Client: How does a binder grip a mostly helical surface where exposed hydrophobic side chains sit among charges of both signs?

Consultant: It has to cover the greasy parts without burying an unpartnered charge. That is the problem posed by this plasmid stabilization protein from unclassified Elusimicrobiota. Every structure and outcome here is a computer prediction rather than a measurement.

Client: The target is: MPSRGLFFSPRSRRDLKALSRRDQEAILSDIESLASGAGLPAPPKVRKLKNVPNLHRLRTGDYRTIFRLTPGGIFILRVVPRKEFERALSRLWT

The starting nanobody is: QVQLQESGGGLVQAGGSLRLSCAASGSVFSVADAGWYRQAPGKEREFVATIANGRITDYADSVKGRFTISRDNAKNTVYLQMNSLKPEDTAVYYCAVDLVSLEPGSRDFDYWGQGTQVTVSS

Co-folded model of the target and the binder:
């Protein structure tokens, strides 16, 4: 079965690069599973965000990955600690 | 953690070919940059080839047209096909990986293998 396309914004690359290698590996493993799976994991692993079309959040331990799901693929927007999630989400619109 | 192991080195006559493999213990991610470096005795380690985002390649001038870097994500493996080998290619060859680079092709690698010896006799 073909996997979905997987794309990383420049900011998400910086977010990931700032993390330990262990955390990068864990988060990237979960992200690659999104691209290869038949559907998105159920809550609490993945949740669709209210009031924003096609925007989702993936949970990897204490980290949250904000991504957009489109027919063209999965677009990774941010990777942040859980405590920074609301701030990161609000700043996506600037 | 990702660990890298090179294989495929050995002794070969000038003009011959070898294919090096670099297997990752762990996932090889589609966005990773990979590369090959080499170090001859008494010399500094030098760049050989890179493959960025699994597709954008670059080579040292000394190997262009003779060497080809490629990857197989299903096997978590990066390859270096070496053709028309010369005695000057004699070195320990190292593979390197960066799980996600700030700028694809930057050659800023975090993971390194142990190396594999390539010896080219005249």
């Amino acid at each position: 079965m073909p996997s979905r396309g997987l794309f990383f914004s420049p900011r998400s690359r910086r977010d990931l690069k700032a993390l330990s290698r262990r955390d990068q590996e864990a988060i990237l493993s979960d992200i690659e599973s999104l691209a290869s799976g038949a559907g998105l994991p159920a809550p609490p692993k993945v949740r669709k965000l209210k009031n924003v079309p096609n925007l989702h959040r993936l949970r990897t331990g204490d980290y949250r990955t904000i991504f957009r799901l489109t027919p063209g693929g999965i677009f990774i927007l941010r990777v942040v600690p859980r405590k920074e999630f609301e701030r990161a989400l609000s700043r996506l619109w600037t | 953690q990702v660990q890298l192991q090179e294989s495929g080195g050995g002794l070969v006559q000038a003009g011959g070919s070898l294919r090096l493999s670099c297997a990752a213990s762990g996932s090889v991610f589609s966005v990773a940059d990979a590369g090959w470096y080499r170090q001859a005795p008494g010399k500094e380690r030098e760049f050989v080839a890179t493959i960025a985002n699994g597709r954008i390649t670059d080579y040292a001038d000394s190997v262009k047209g003779r060497f080809t870097i490629s990857r197989d994500n299903a096997k978590n493996t990066v390859y270096l096909q070496m053709n028309s080998l010369k005695p000057e290619d004699t070195a320990v060859y190292y593979c390197a990986v960066d799980l996600v680079s700030l700028e694809p092709g930057s050659r800023d690698f975090d993971y390194w293998g142990q190396g594999t010896q390539v010896t080219v006799s005249s």

Numbering runs sequentially along each chain, with no antibody scheme, and each change is made to the parent, the best design so far. What does serine 101 to proline do in the binder's CDR3 loop?

Consultant: Predicted binding is weaker. Ser101 only grazes target Arg13, and with proline no reliable pose emerges. The ring may restrict this loop unfavorably, but the contacts don't settle it.

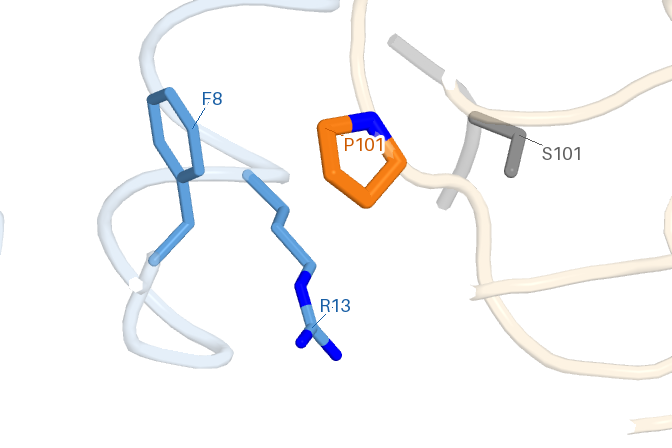
Serine 101 to proline near target Phe8 and Arg13, with the old side chain gray, the new one orange and target residues blue. These views use one predicted model apiece and draw its polar contacts as dashes; the discussion ignores those that don't recur across predictions.

Client: And phenylalanine 29 to isoleucine, in CDR1?

Consultant: It is predicted to bind worse. Phe29 lies against target Leu28, Ser29 and Glu32, whereas the variant has no dependable placement. A smaller, branched side chain probably covers that stretch of helix less well.

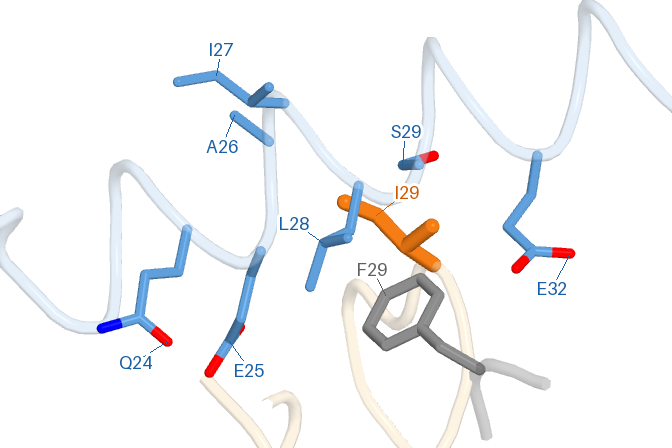
Phenylalanine 29 to isoleucine, overlaid on the parent's pose, near target Leu28, Ser29 and Glu32.

Client: What about valine 100 to isoleucine, in CDR3?

Consultant: Predicted affinity increases greatly, making this the parent. Valine touches target Arg13 and Leu16. Isoleucine also reaches Phe8 and Leu28, and its backbone hydrogen-bonds to Lys17. The extra carbon seems to fill the hydrophobic patch better. Binder Phe29 also gains contact with target Glu25, and binder Pro104 with target Arg13.

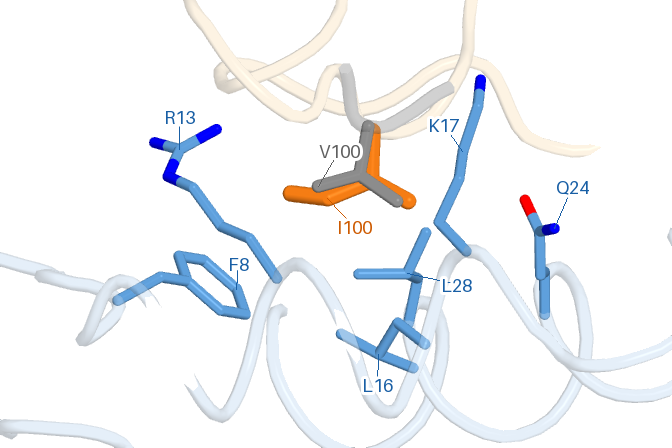
Valine 100 to isoleucine among target Phe8, Arg13, Leu16, Lys17 and Leu28.

Client: Serine 101 to aspartate, proline 104 to glycine and aspartate 110 to tryptophan, all in CDR3?

Consultant: That design comes out far behind in the prediction, with no trustworthy pose. In the parent, Ser101 and Pro104 engage target Arg13, and Asp110 forms a salt bridge with target Lys17. Losing that charge or loosening the loop could each contribute.

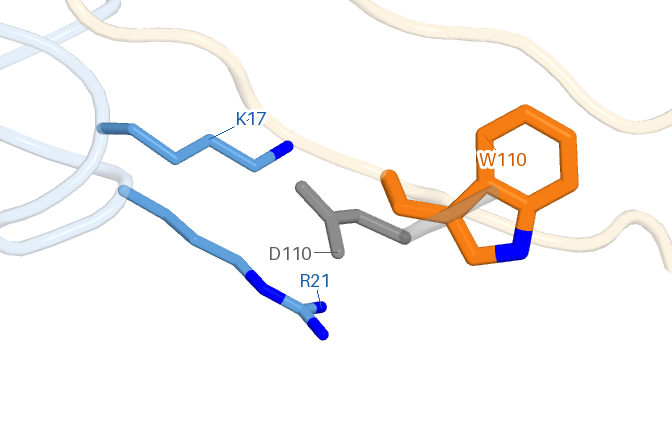
Aspartate 110 to tryptophan, overlaid on the parent's pose, near target Lys17 and Arg21.

Client: Aspartate 98 to proline, leucine 99 to phenylalanine and isoleucine 100 to leucine?

Consultant: These CDR3 changes are predicted to destabilize the complex severely, leaving its arrangement uncertain. They remove Asp98's salt bridge to target Lys17, enlarge the residue against target Glu25 and reshape the one on the hydrophobic patch. Their effects can't be separated.

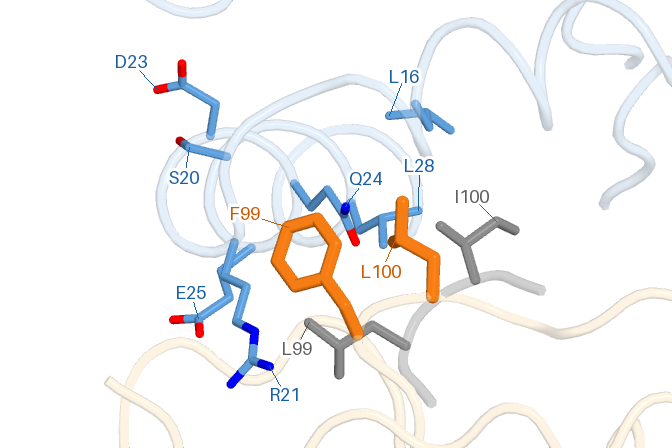
Isoleucine 100 to leucine and leucine 99 to phenylalanine, overlaid on the parent's pose, near target Leu16, Glu25 and Leu28.

Client: How does serine 27 to arginine fare in CDR1?

Consultant: It is predicted to bind worse, so the parent stays. Serine has no steady contact, while arginine hydrogen-bonds to target Ser29 and pairs with Glu32. Those favorable-looking contacts don't explain the result.

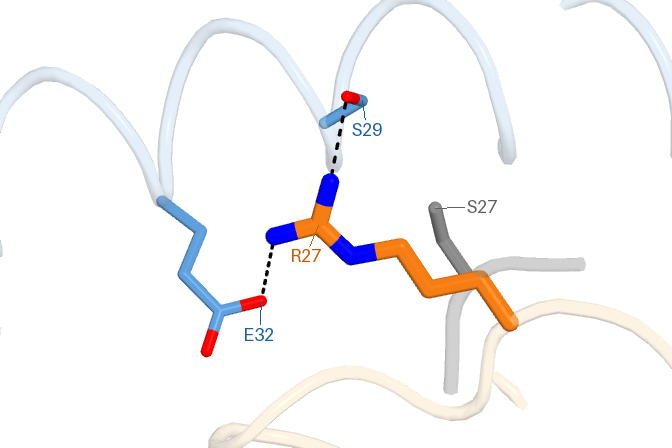
Serine 27 to arginine beside target Ser29 and Glu32.

Client: Alanine 52 to asparagine and glycine 54 to valine in CDR2, plus isoleucine 100 to valine?

Consultant: Predicted binding is much weaker, with no settled pose. Neither original CDR2 residue holds the target steadily. Returning to valine undoes the earlier gain, though the CDR2 changes may also disturb their own loop.

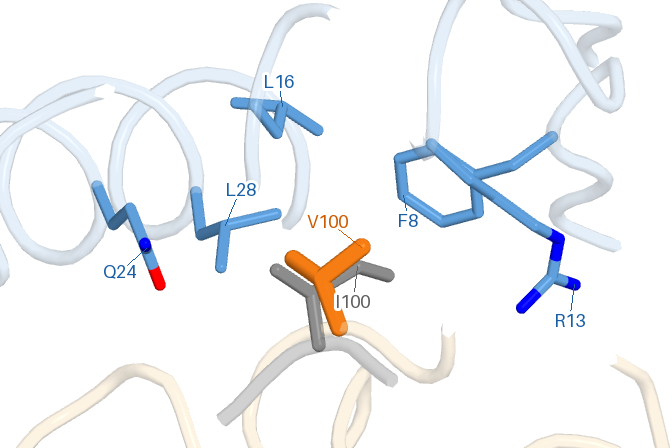
Isoleucine 100 to valine near target Phe8, Leu16 and Leu28.

Client: Isoleucine 100 to threonine, serine 101 to arginine and proline 104 to aspartate?

Consultant: Predicted affinity decreases sharply, and the binder can't be placed reliably. Threonine brings a hydroxyl where isoleucine covers hydrophobic target residues, and the other changes put charges where the parent meets target Arg13. Any of them might be costly.

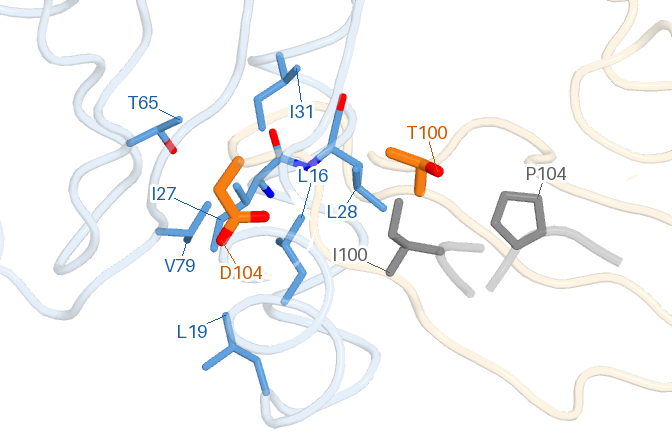
Isoleucine 100 to threonine and proline 104 to aspartate, overlaid on the parent's pose, with target Leu16, Leu19 and Leu28.

Client: Leucine 99 to valine, isoleucine 100 to threonine and tyrosine 111 to valine?

Consultant: This design is predicted to bind far worse and lacks a convincing pose. All these CDR3 side chains shrink. In the parent, Leu99 touches target Glu25, while Tyr111 hydrogen-bonds to it and rests on Arg21. Threonine is again a suspect, but never appears alone.

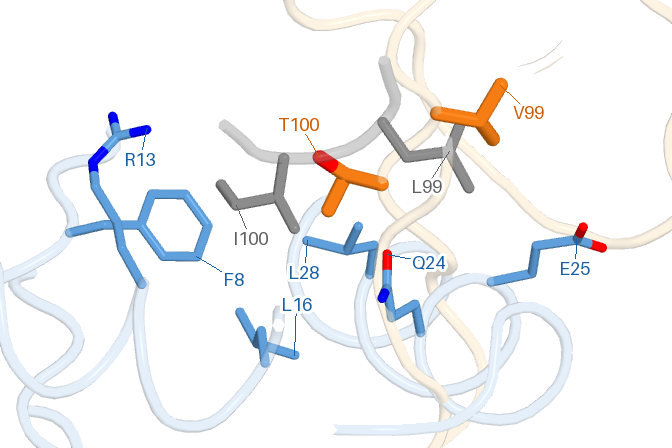
Isoleucine 100 to threonine and leucine 99 to valine, overlaid on the parent's pose, near target Leu16, Glu25 and Leu28.

Client: Serine 27 to arginine and valine 31 to methionine in CDR1, with serine 101 to proline?

Consultant: Together they are predicted to stabilize the complex, and become the parent. Val31 touches only target Phe8, while the longer, flexible methionine also reaches Arg13, Leu16 and Leu28. Binder Ile100 gives up target Phe8 and Arg13 for packing against Lys17 and Gln24. Arg27 pairs with target Glu32, and Pro101 keeps serine's backbone hydrogen bond to target Arg13. The arginine and proline each lost alone in earlier parents, so context matters, but methionine's share isn't isolated.

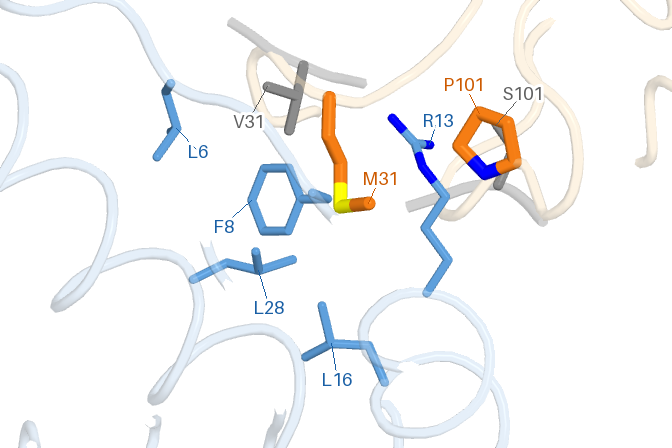
Valine 31 to methionine and serine 101 to proline near target Phe8, Arg13, Leu16 and Leu28.

Client: What happens with arginine 27 to glycine?

Consultant: Predicted binding is far weaker. The salt bridge to target Glu32 disappears, the binder shifts, and its Phe29 leaves target Glu25, Leu28 and Ser29. Arginine appears to anchor CDR1 in this parent, though glycine's flexibility may also hurt.

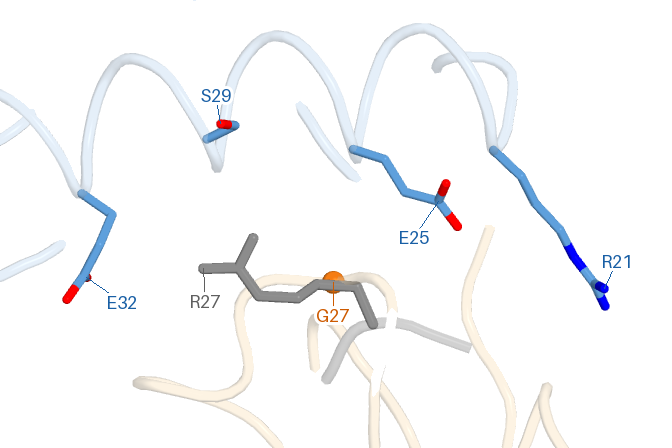
Arginine 27 to glycine near target Glu25, Ser29 and Glu32.

Client: Phenylalanine 29 to tyrosine, serine 30 to arginine and proline 101 to lysine?

Consultant: They come out well behind in the prediction. Tyr29 hydrogen-bonds to the backbone of target Glu25, Arg30 replaces hydrogen bonds to target Glu32 with a salt bridge, and Lys101 keeps the backbone bond to target Arg13. However, binder Met31 loses target Arg13 and Leu16, and Ile100 moves back toward target Phe8. The polar gains may not repay that rearrangement.

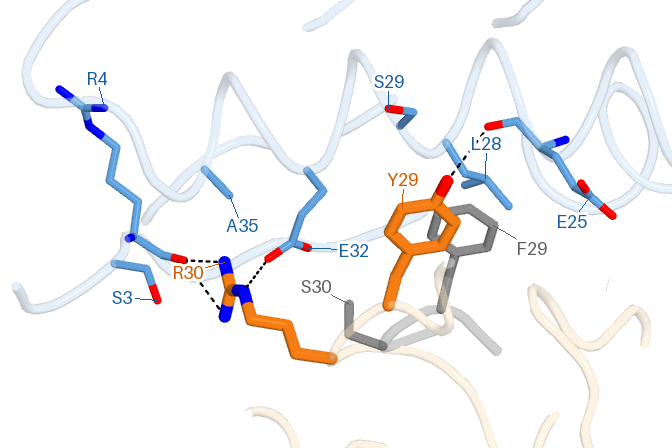
Phenylalanine 29 to tyrosine and serine 30 to arginine near target Arg4, Glu25, Leu28 and Glu32.

Client: Asparagine 53 to tryptophan in CDR2, with proline 101 to alanine and proline 104 to glutamine?

Consultant: Predicted affinity decreases steeply, and no clear pose remains. Each original residue contacts target Arg13. Tryptophan may crowd it where asparagine offers a hydrogen bond, and losing the prolines may slacken CDR3.

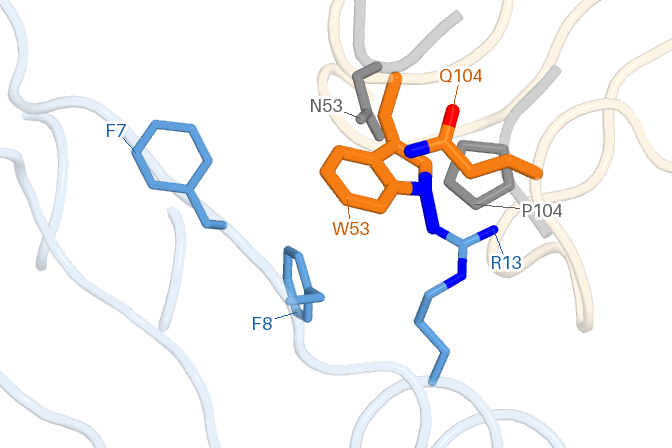
Asparagine 53 to tryptophan and proline 104 to glutamine near target Phe8 and Arg13.

Client: Phenylalanine 29 to lysine, arginine 55 to glycine in CDR2, and leucine 99 to tryptophan?

Consultant: The design is predicted to bind much worse, with its position unresolved. Arg55 has no steady contact and Leu99 merely brushes target Arg21. Swapping the ring over target Leu28 for a charged chain is a plausible cause, though tryptophan's bulk could matter too.

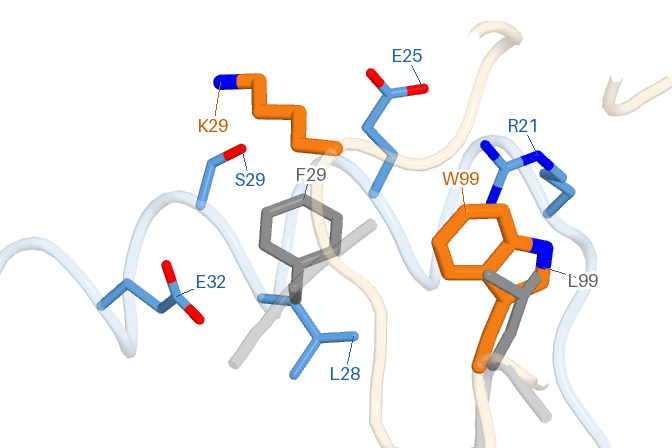
Phenylalanine 29 to lysine and leucine 99 to tryptophan, overlaid on the parent's pose, near target Arg21, Leu28 and Glu32.

Client: Aspartate 98 to asparagine by itself?

Consultant: It is predicted to destabilize the complex greatly, leaving no reliable pose. Asparagine has a similar size but no charge, which suggests that the salt bridge to target Lys17 is important.

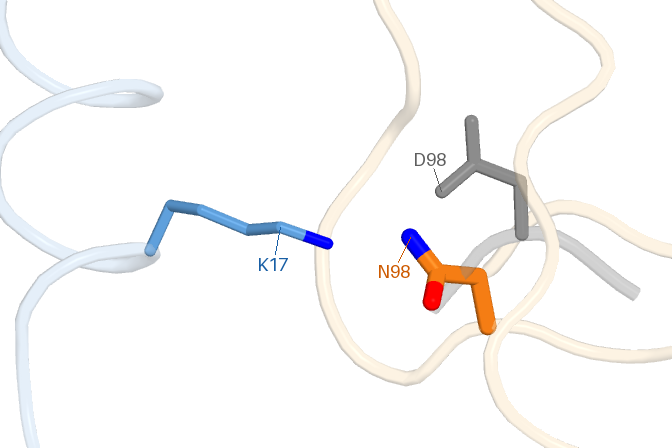
Aspartate 98 to asparagine beside target Lys17.

Client: And serine 30 to aspartate?

Consultant: Predicted binding is much weaker, again without a dependable pose. Serine hydrogen-bonds to target Glu32, which would probably repel a neighboring carboxylate.

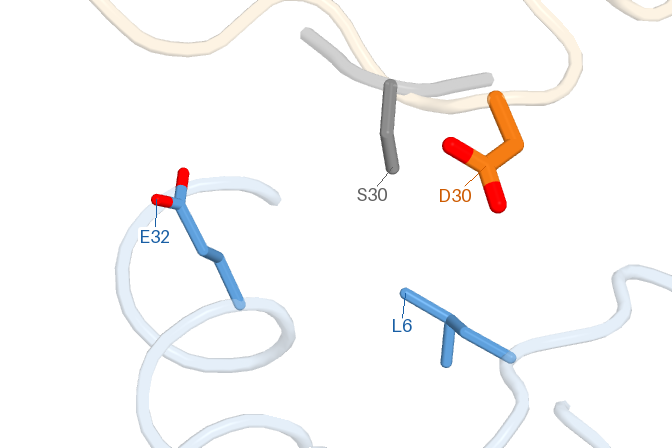
Serine 30 to aspartate near target Leu6 and Glu32.

Client: Serine 30 to alanine and alanine 34 to methionine in CDR1, plus tyrosine 111 to isoleucine?

Consultant: This comes out ahead in the prediction and is kept. Ala30 retains only the backbone hydrogen bond to target Glu32. Binder positions 34 and 111 have no steady contact in either this design or its parent, and Asp110 loses its salt bridge to target Lys17. The contacts don't explain the gain.

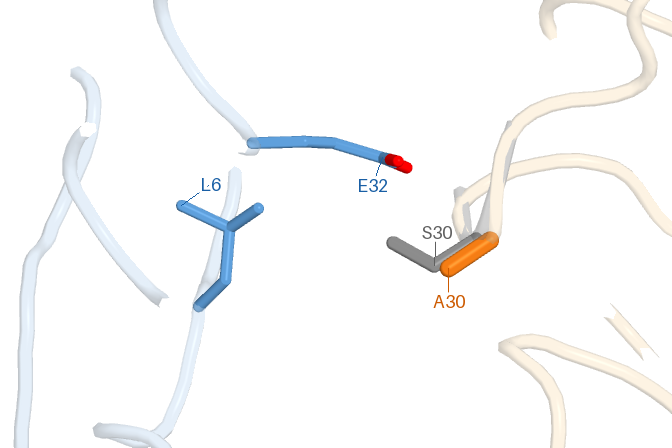
Serine 30 to alanine near target Leu6 and Glu32.

Client: Which design is best overall?

Consultant: That last one, carrying Arg27, Ala30, Met31, Met34, Ile100, Pro101 and Ile111. It is predicted to bind far better than the start, with moderate confidence in the interface.

Its sequence is: QVQLQESGGGLVQAGGSLRLSCAASGRVFAMADMGWYRQAPGKEREFVATIANGRITDYADSVKGRFTISRDNAKNTVYLQMNSLKPEDTAVYYCAVDLIPLEPGSRDFDIWGQGTQVTVSS

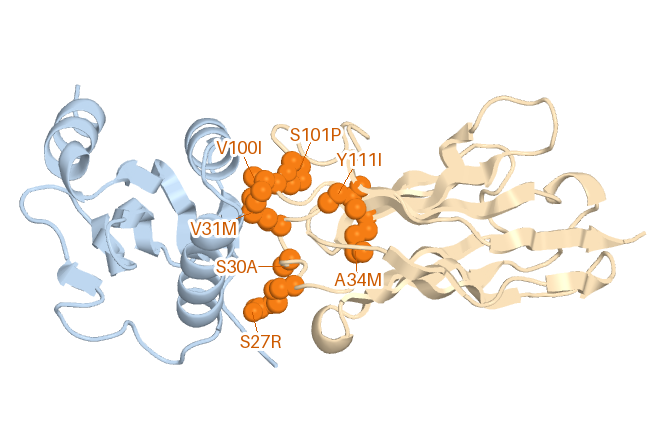
The final complex, with the target pale blue, the binder pale orange and side chains that differ from the start as orange spheres.

Client: So what does this target want?

Consultant: The predictions favor hydrophobic cover for target Phe8, Leu16 and Leu28, shared among the binder's aromatic Phe29, flexible Met31 and branched Ile100. Around that, they favor a negative charge at binder position 98 for target Lys17 and, in the later designs, arginine at 27 for target Glu32. Binder position 30 does well small and uncharged, while Pro101, Leu102 and Pro104 hold target Arg13 through a backbone hydrogen bond and packing.

They argue against shrinking binder residues 29 or 100, neutralizing Asp98, or placing an acid beside target Glu32. Added polar contacts don't guarantee stronger predicted binding, especially when hydrophobic packing is disturbed.